The target is a LytTr family transcriptional regulator from Lactobacillales.

Target sequence: MEILPVKTAVRTELLRVSDLILVDVDGTSLILETTNGRLNTTDRLYKFREHLANPDFVQVSKHALININHLKSLENSFSGNMLAMLTNDVTTNVSRRYLSDLEKALGL

Starting nanobody, numbered sequentially along the chain: EVQLVESGGGLVQAGGSLRLFCAASGFTSSSRIDAWLRQAPGKRREWVALIFALGGLSYADSVKDRFTISRDNAKNTVSLQMNSLKPEDTAIYFCARRVPGRKPLWGQGTQVTVSS

Modelled complex:
Amino acid sequence: MEILPVKTAVRTELLRVSDLILVDVDGTSLILETTNGRLNTTDRLYKFREHLANPDFVQVSKHALININHLKSLENSFSGNMLAMLTNDVTTNVSRRYLSDLEKALGL
Amino acid sequence: EVQLVESGGGLVQAGGSLRLFCAASGFTSSSRIDAWLRQAPGKRREWVALIFALGGLSYADSVKDRFTISRDNAKNTVSLQMNSLKPEDTAIYFCARRVPGRKPLWGQGTQVTVSS
């Protein structure tokens, strides 16, 4: 079982990696959508991805990293991008540039 | 060590049906991702159907409403029901599996040939 310490504004939270659904950039912060709620940490996405170093996490846009084990479906969006539907009604766009990376990770 | 073995391929007339099976030896996980892909002569491998870890299904547009992917966890198998087959469905069909925390695995493939 993999545990990730997450420094928030008020404390360090111990996050079970399997509970992490989505990492999204919000300015200078990362928003972490988890099964137990949302956490915020100050970090850059590429650094967070390097420290996480987990093959189940795939970058799907400039600003978002998803856990493919939380992926429920991929749907077409109005813009021709894909929409990733995740657990807890979390969603994020998959940019065309990143679609091949997602497909490869899924075994496609 | 997990191995994937496809079966059920063969020659079939256009408009006919065929069912492919993918047997896995070794450990199975209910949180796995299963897929079918195909590769026609001279073409890139393309995905056909996918079952996400949480059970959601996705199909390529070219096979939607004609093909059905399913899994049987008790037998550790994945299948692909192919109906209303067309000559353009002719390809080597591969199953793929991804278990959490591991890279995807692919089988050796099974040939499907659809004659006119």

All structures and binding outcomes described here are computed rather than measured.

Against the target, the A35I mutant is predicted to perform worse than its parent, the starting nanobody. Ala35, in the binder's CDR1, only grazes the target's Leu108, and with isoleucine there the complex cannot be modelled reliably. The larger, branched side chain may not fit.

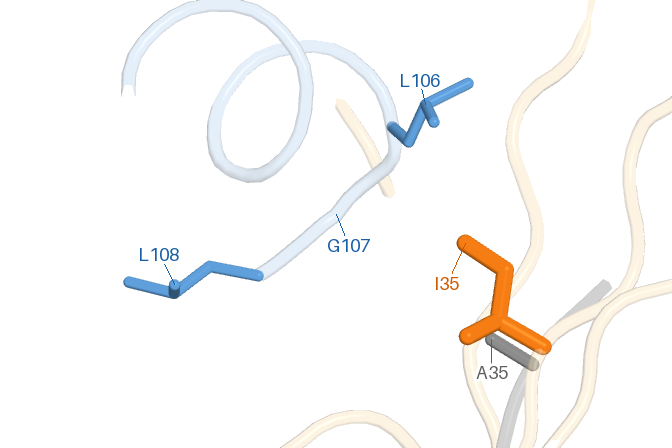
A35I beside target Leu106, Gly107 and Leu108, with the old side chain gray, the new one orange and the target's residues blue. Dashes in these pictures mark polar contacts in a single prediction; the text goes by what most predictions agree on, which may be fewer bonds.

The S31Y+F52L+A96Y mutant is predicted to bind worse than the parent. In the parent, CDR2's Phe52 lies against the target's Leu71, Lys72, Ser73, Leu74 and Leu106, while Ser31 (CDR1) and Ala96 (CDR3) brush target Asn69 and Gly107, respectively. The mutant has no dependable binding mode. Either the lost aromatic ring or the bulky new tyrosines could be responsible.

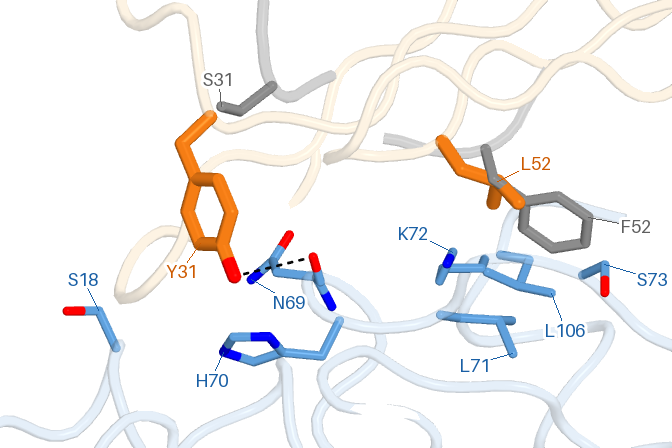
F52L and S31Y near target Asn69, Leu71, Lys72, Ser73 and Leu106.

After I33F+F52Q+P104Q, the binder is expected to bind more loosely. These swaps enlarge CDR1's Ile33, which rests on the target's Ile68, make Phe52 polar, and replace the CDR3 proline that sits against target Gly107. Each could disturb a close fit, but the mutant's placement is too uncertain to say which does.

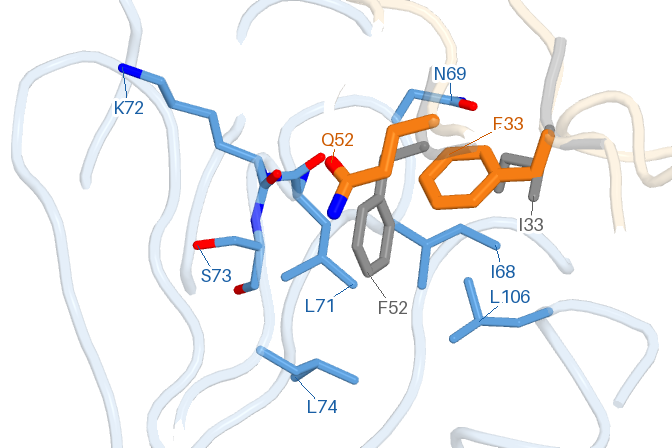
F52Q and I33F laid onto the parent's pose, near target Ile68, Leu71, Leu74 and Leu106.

Against the target, the L50V mutant is predicted to perform far better than the parent. Leucine and valine at this CDR2 position both meet the target's Leu108, and the binder's Arg98 actually loses some packing against target Ala105. The contacts therefore do not explain the gain, although a shorter hydrophobic side chain may leave Leu108 more room. This mutant becomes the parent.

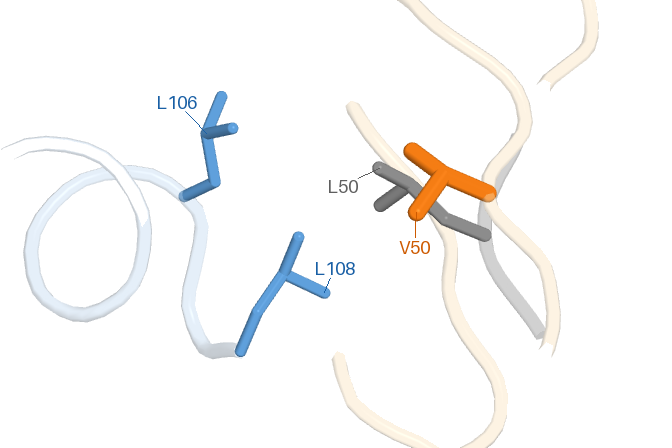
L50V beside target Leu106 and Leu108.

The V50L+V99L+K103G mutant is predicted to bind worse than this new parent. The restored leucine still meets the target's Leu108. In CDR3, neither Val99 nor Lys103 has a lasting target contact to lose, and the new Leu99 only skims target Asp56. Nearby, the binder's Pro100 comes away from target Asn69. Undoing L50V is a plausible cause, though the other swaps may contribute.

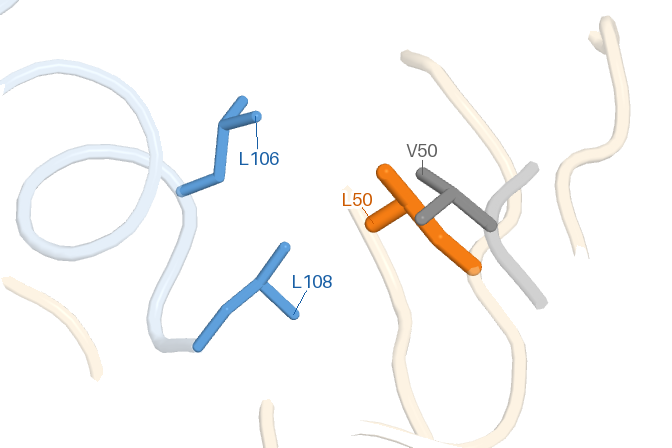
V50L beside target Leu106 and Leu108.

After P100S, the binder is expected to bind more tightly. Pro100, in CDR3, merely rests against the target's Asn69, whereas serine forms hydrogen bonds with both Asn69 and Asp56. Unlike proline, serine offers a hydroxyl and a backbone NH, which probably suit this polar patch. Ser100 joins Val50 in the parent.

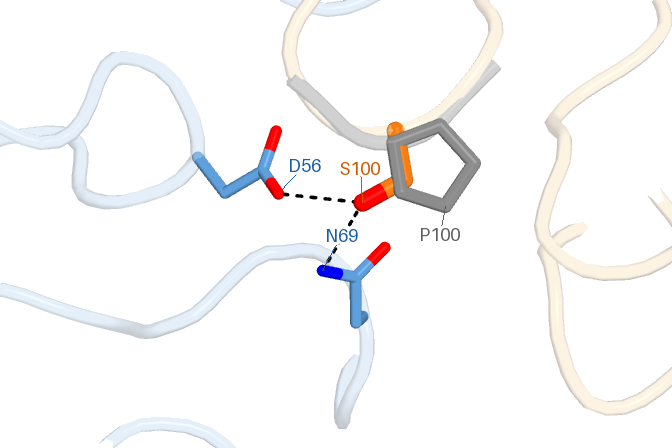
P100S beside target Asp56 and Asn69.

Against the target, the F52I+G56Q+R98F mutant is predicted to perform far worse than the parent. CDR3's Arg98 forms a salt bridge with the target's Asp56, donates hydrogen bonds to the backbone of Pro55 and Ala105, and leans on Ile68 and Leu106. Phenylalanine can supply neither the charge nor those bonds. However, the mutant also loses the Phe52 ring and enlarges CDR2's Gly56 at the edge of target Lys72, so its poorly defined complex has several possible causes.

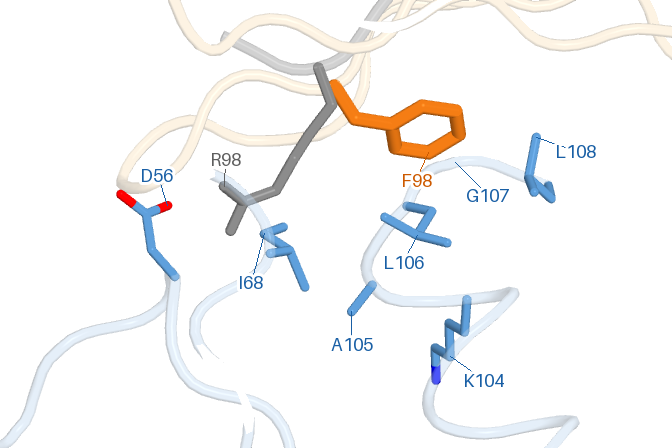
R98F laid onto the parent's pose, near target Asp56, Ile68, Ala105 and Leu106.

The F52W+R98G+G101R mutant is predicted to bind far worse, and no reliable complex emerges. Tryptophan keeps binder position 52 aromatic but needs more space, while glycine removes the Arg98 side chain altogether. The new arginine replaces CDR3's Gly101, whose backbone bonds to the target's Asp56. Moving a positive charge along the loop evidently does not rescue this combination.

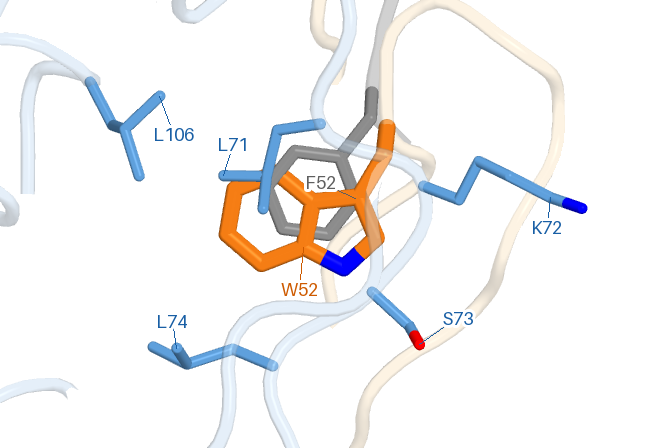
F52W beside target Leu71, Lys72, Ser73, Leu74 and Leu106.

After S100Y, the binder is expected to bind far more loosely. Tyrosine gives up serine's hydrogen bonds to the target's Asp56 and Asn69, instead lying against Ile68 and Asn69 and bonding to the Ile68 backbone. The binder's Ile33 and Arg98 both lose touch with Ile68, and Arg98 loses its bond to target Pro55. Binder Ile33 and Leu54 do gain contacts with target Leu106 and Lys72, respectively, but the ring appears to displace more useful interactions than it creates.

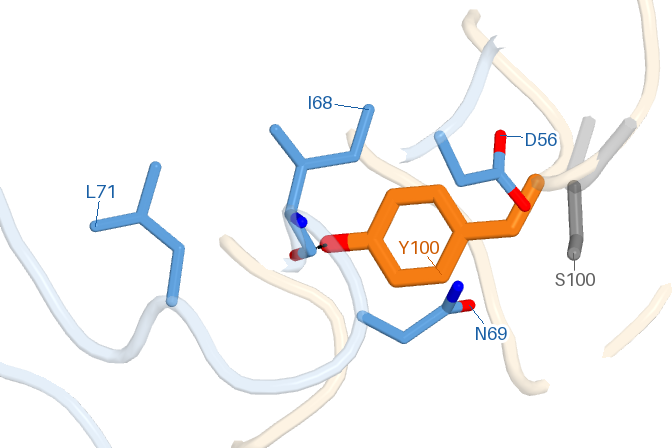
S100Y among target Asp56, Ile68, Asn69 and Leu71.

Against the target, the I33F+F52V+S100I mutant is predicted to perform far worse than the parent. It adds bulk beside the target's Ile68, shrinks the side chain covering Leu71 through Leu74, and removes the hydroxyl facing Asp56 and Asn69. The resulting model is too uncertain to separate these effects.

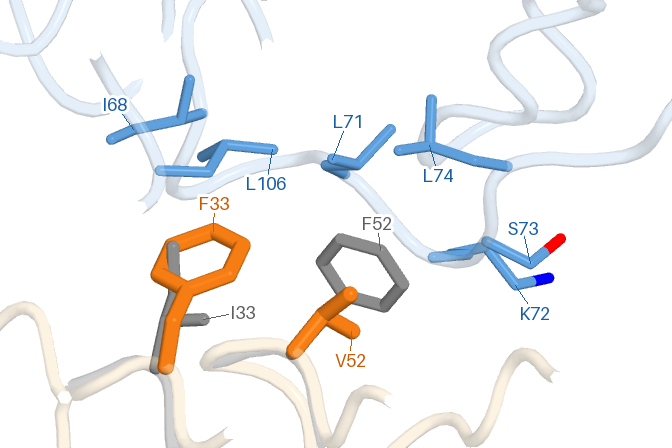
F52V and I33F near target Ile68, Leu71, Leu74 and Leu106.

The G101H mutant is predicted to bind about as well as the parent. Histidine keeps glycine's hydrogen bond to the target's Asp56, which makes sense for a bond made by the binder's backbone. The neighbouring Ser100 loses its bond to target Asn69, at no evident net cost. The parent keeps Gly101.

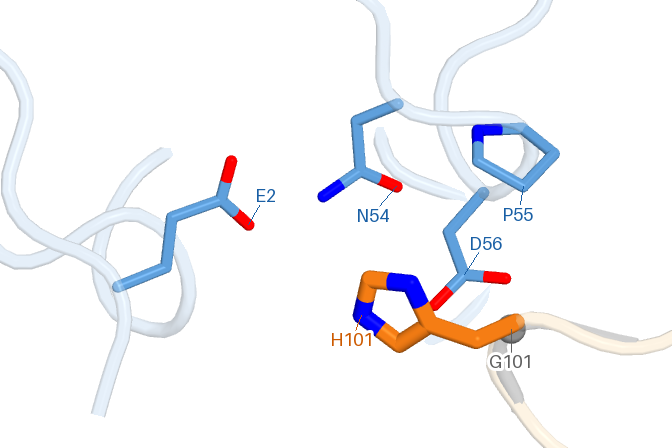
G101H near target Glu2, Asn54, Pro55 and Asp56.

After S58F, the binder is expected to bind far more loosely. Ser58, in CDR2, forms a hydrogen bond to the backbone of Leu74 on a target strand. Phenylalanine lacks the hydroxyl and may crowd that strand, which could explain why the mutant finds no convincing position on the target.

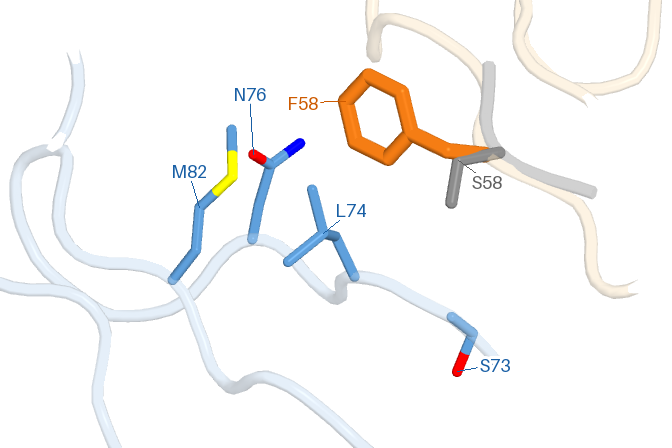
S58F near target Ser73, Leu74, Asn76 and Met82.

Against the target, the A53P+L57T+S100P mutant is predicted to perform far worse than the parent. In CDR2, Ala53 has only a glancing contact with the target's Asn69, as Leu57 does with Lys72 and Ser73. Returning to Pro100 forfeits the serine's hydrogen bonds, and a proline at 53 may distort CDR2, but the modelled complex is too unreliable to confirm either explanation.

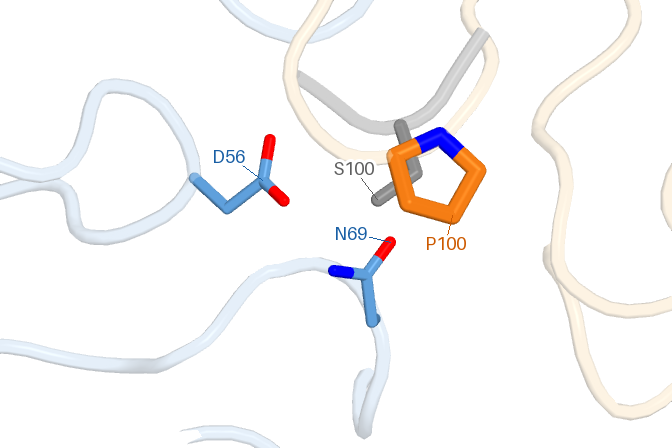
S100P beside target Asp56 and Asn69.

The S31G+F52N+S100D mutant is predicted to bind far worse. In the current parent, Ser31 and Ser100 both form hydrogen bonds with the target's Asn69. The swaps replace both serines, bring a negative charge close to target Asp56, and exchange the Phe52 ring for a small amide. Any of these might account for the lack of a settled binding mode.

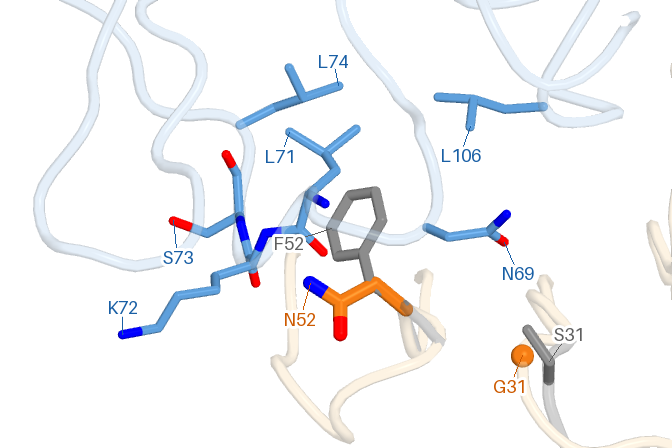
F52N and S31G laid onto the parent's pose, near target Asn69, Leu71, Leu74 and Leu106.

After V50L+R98K+S100P, the binder is expected to bind far more loosely, with its placement in doubt. Lysine keeps the positive charge facing the target's Asp56, but lacks the broad guanidinium group with which arginine reaches several partners at once. Because the other swaps undo both earlier gains, this is not a clean test of lysine.

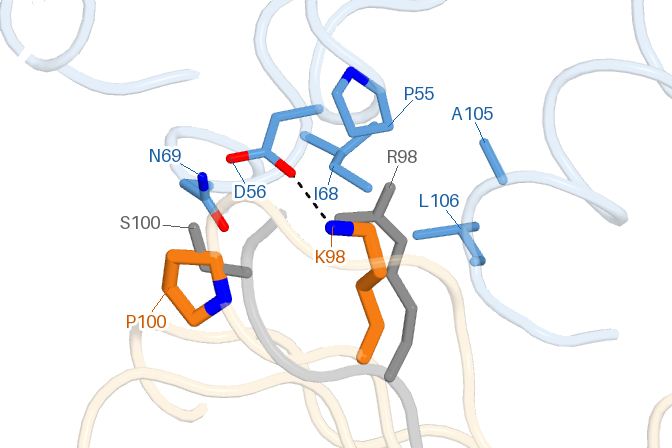
R98K and S100P near target Pro55, Asp56, Ile68, Asn69 and Ala105.

Against the target, the F52N mutant is predicted to perform far worse than the parent. Here binder position 52 changes alone, and that is enough to leave the complex undefined. A short, polar asparagine presumably cannot cover the target's Leu71 through Leu74 as the phenyl ring does. This swap could by itself account for the result of S31G+F52N+S100D.

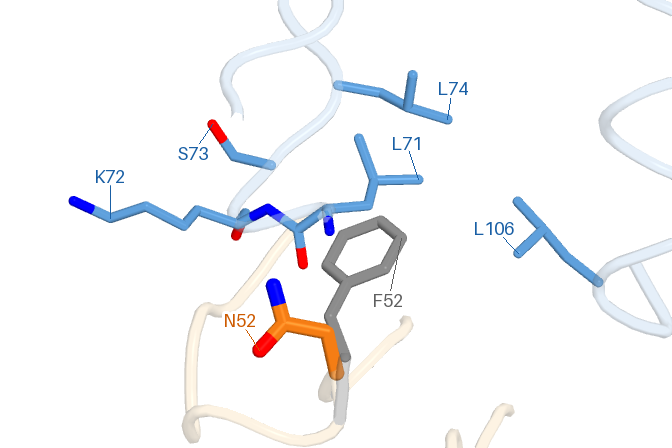
F52N laid onto the parent's pose, beside target Leu71, Lys72, Ser73, Leu74 and Leu106.

The A96Q+R98S+S100H mutant is predicted to bind far worse. All these swaps fall in CDR3. They lengthen a side chain at the edge of the target's Gly107, remove the salt bridge to Asp56, and put a ring in place of the serine bonded to Asp56 and Asn69. Without a trustworthy model, their individual costs remain unknown.

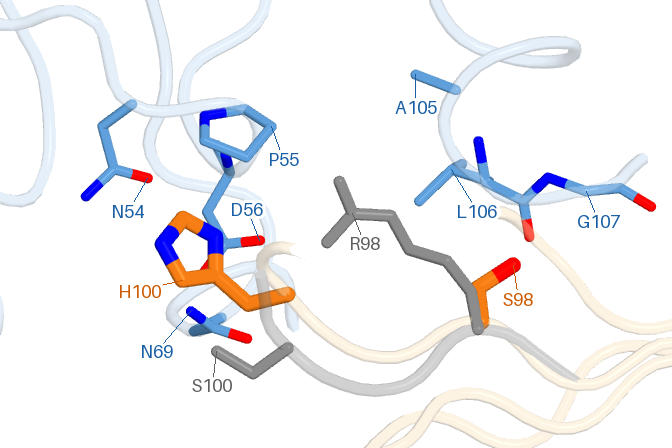
R98S and S100H laid onto the parent's pose, near target Pro55, Asp56, Asn69 and Ala105.

After R32P+L54Q+G101H, the binder is expected to bind more tightly. In CDR2, Leu54 rests on the target's His70, while glutamine keeps that contact, reaches Lys72 and Thr87, and forms a hydrogen bond to the Asn69 backbone. His101 keeps the backbone bond to target Asp56 and adds a bond to target Asn54. CDR1 position 32 stays clear of the target as either arginine or proline. Elsewhere, the binder's Ile33 and Phe52 gain contact with target Leu106, while framework Trp47 loses its hydrogen bond and packing with target Glu103. Since G101H alone makes little difference, the glutamine is an attractive explanation, but loop stiffening by proline or a joint effect cannot be excluded. All three swaps are kept.

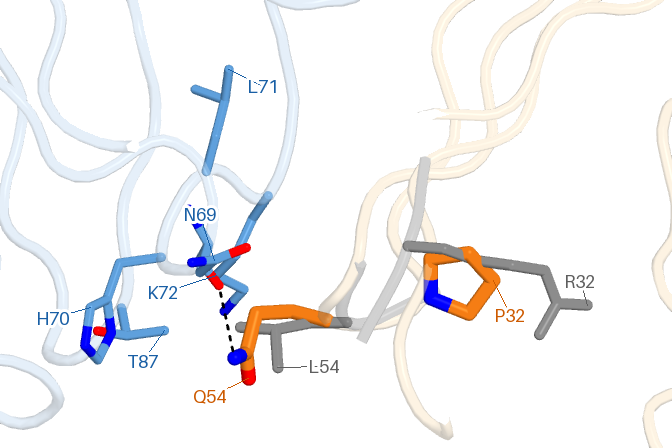
L54Q and R32P near target Asn69, His70, Leu71, Lys72 and Thr87.

The best design overall is thus R32P+L50V+L54Q+P100S+G101H, which has a confidently modelled interface and is predicted to bind far better than the starting nanobody.

Final sequence: EVQLVESGGGLVQAGGSLRLFCAASGFTSSSPIDAWLRQAPGKRREWVAVIFAQGGLSYADSVKDRFTISRDNAKNTVSLQMNSLKPEDTAIYFCARRVSHRKPLWGQGTQVTVSS

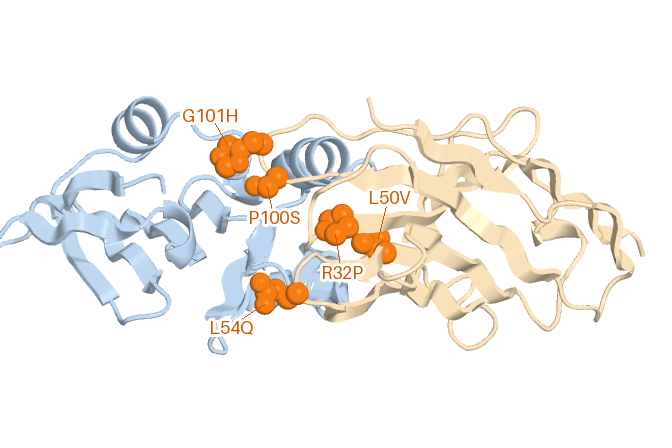
The whole final complex, with the target pale blue, the binder pale orange and the side chains that differ from the start shown as orange spheres.

For this target, the predictions favor a binder that combines snug hydrophobic contacts with well-placed hydrogen bonds. The target's Leu108 is met by binder Leu37, Trp47 and position 50, where valine is preferred to leucine. Binder Phe52 covers target Leu71 through Leu74 and Leu106, with Ile33 alongside on Ile68 and Leu106, while binder Pro104 and Trp106 hold target Gly107. Every mutant lacking Phe52 fares worse, although only asparagine is tested alone.

Around the target's Asp56 and Asn69, the predictions favor arginine at binder position 98 and a small hydrogen-bonding serine at 100. The case for Arg98 rests on its contacts and on mutants with several swaps. Serine also suits binder position 58, against the target's Leu74 backbone. Binder position 101 accepts glycine or histidine, and glutamine at 54 is favored as part of a combination. The changes to avoid are added bulk at binder positions 35, 58 and 100, and removal of the Phe52 ring or the Arg98 side chain.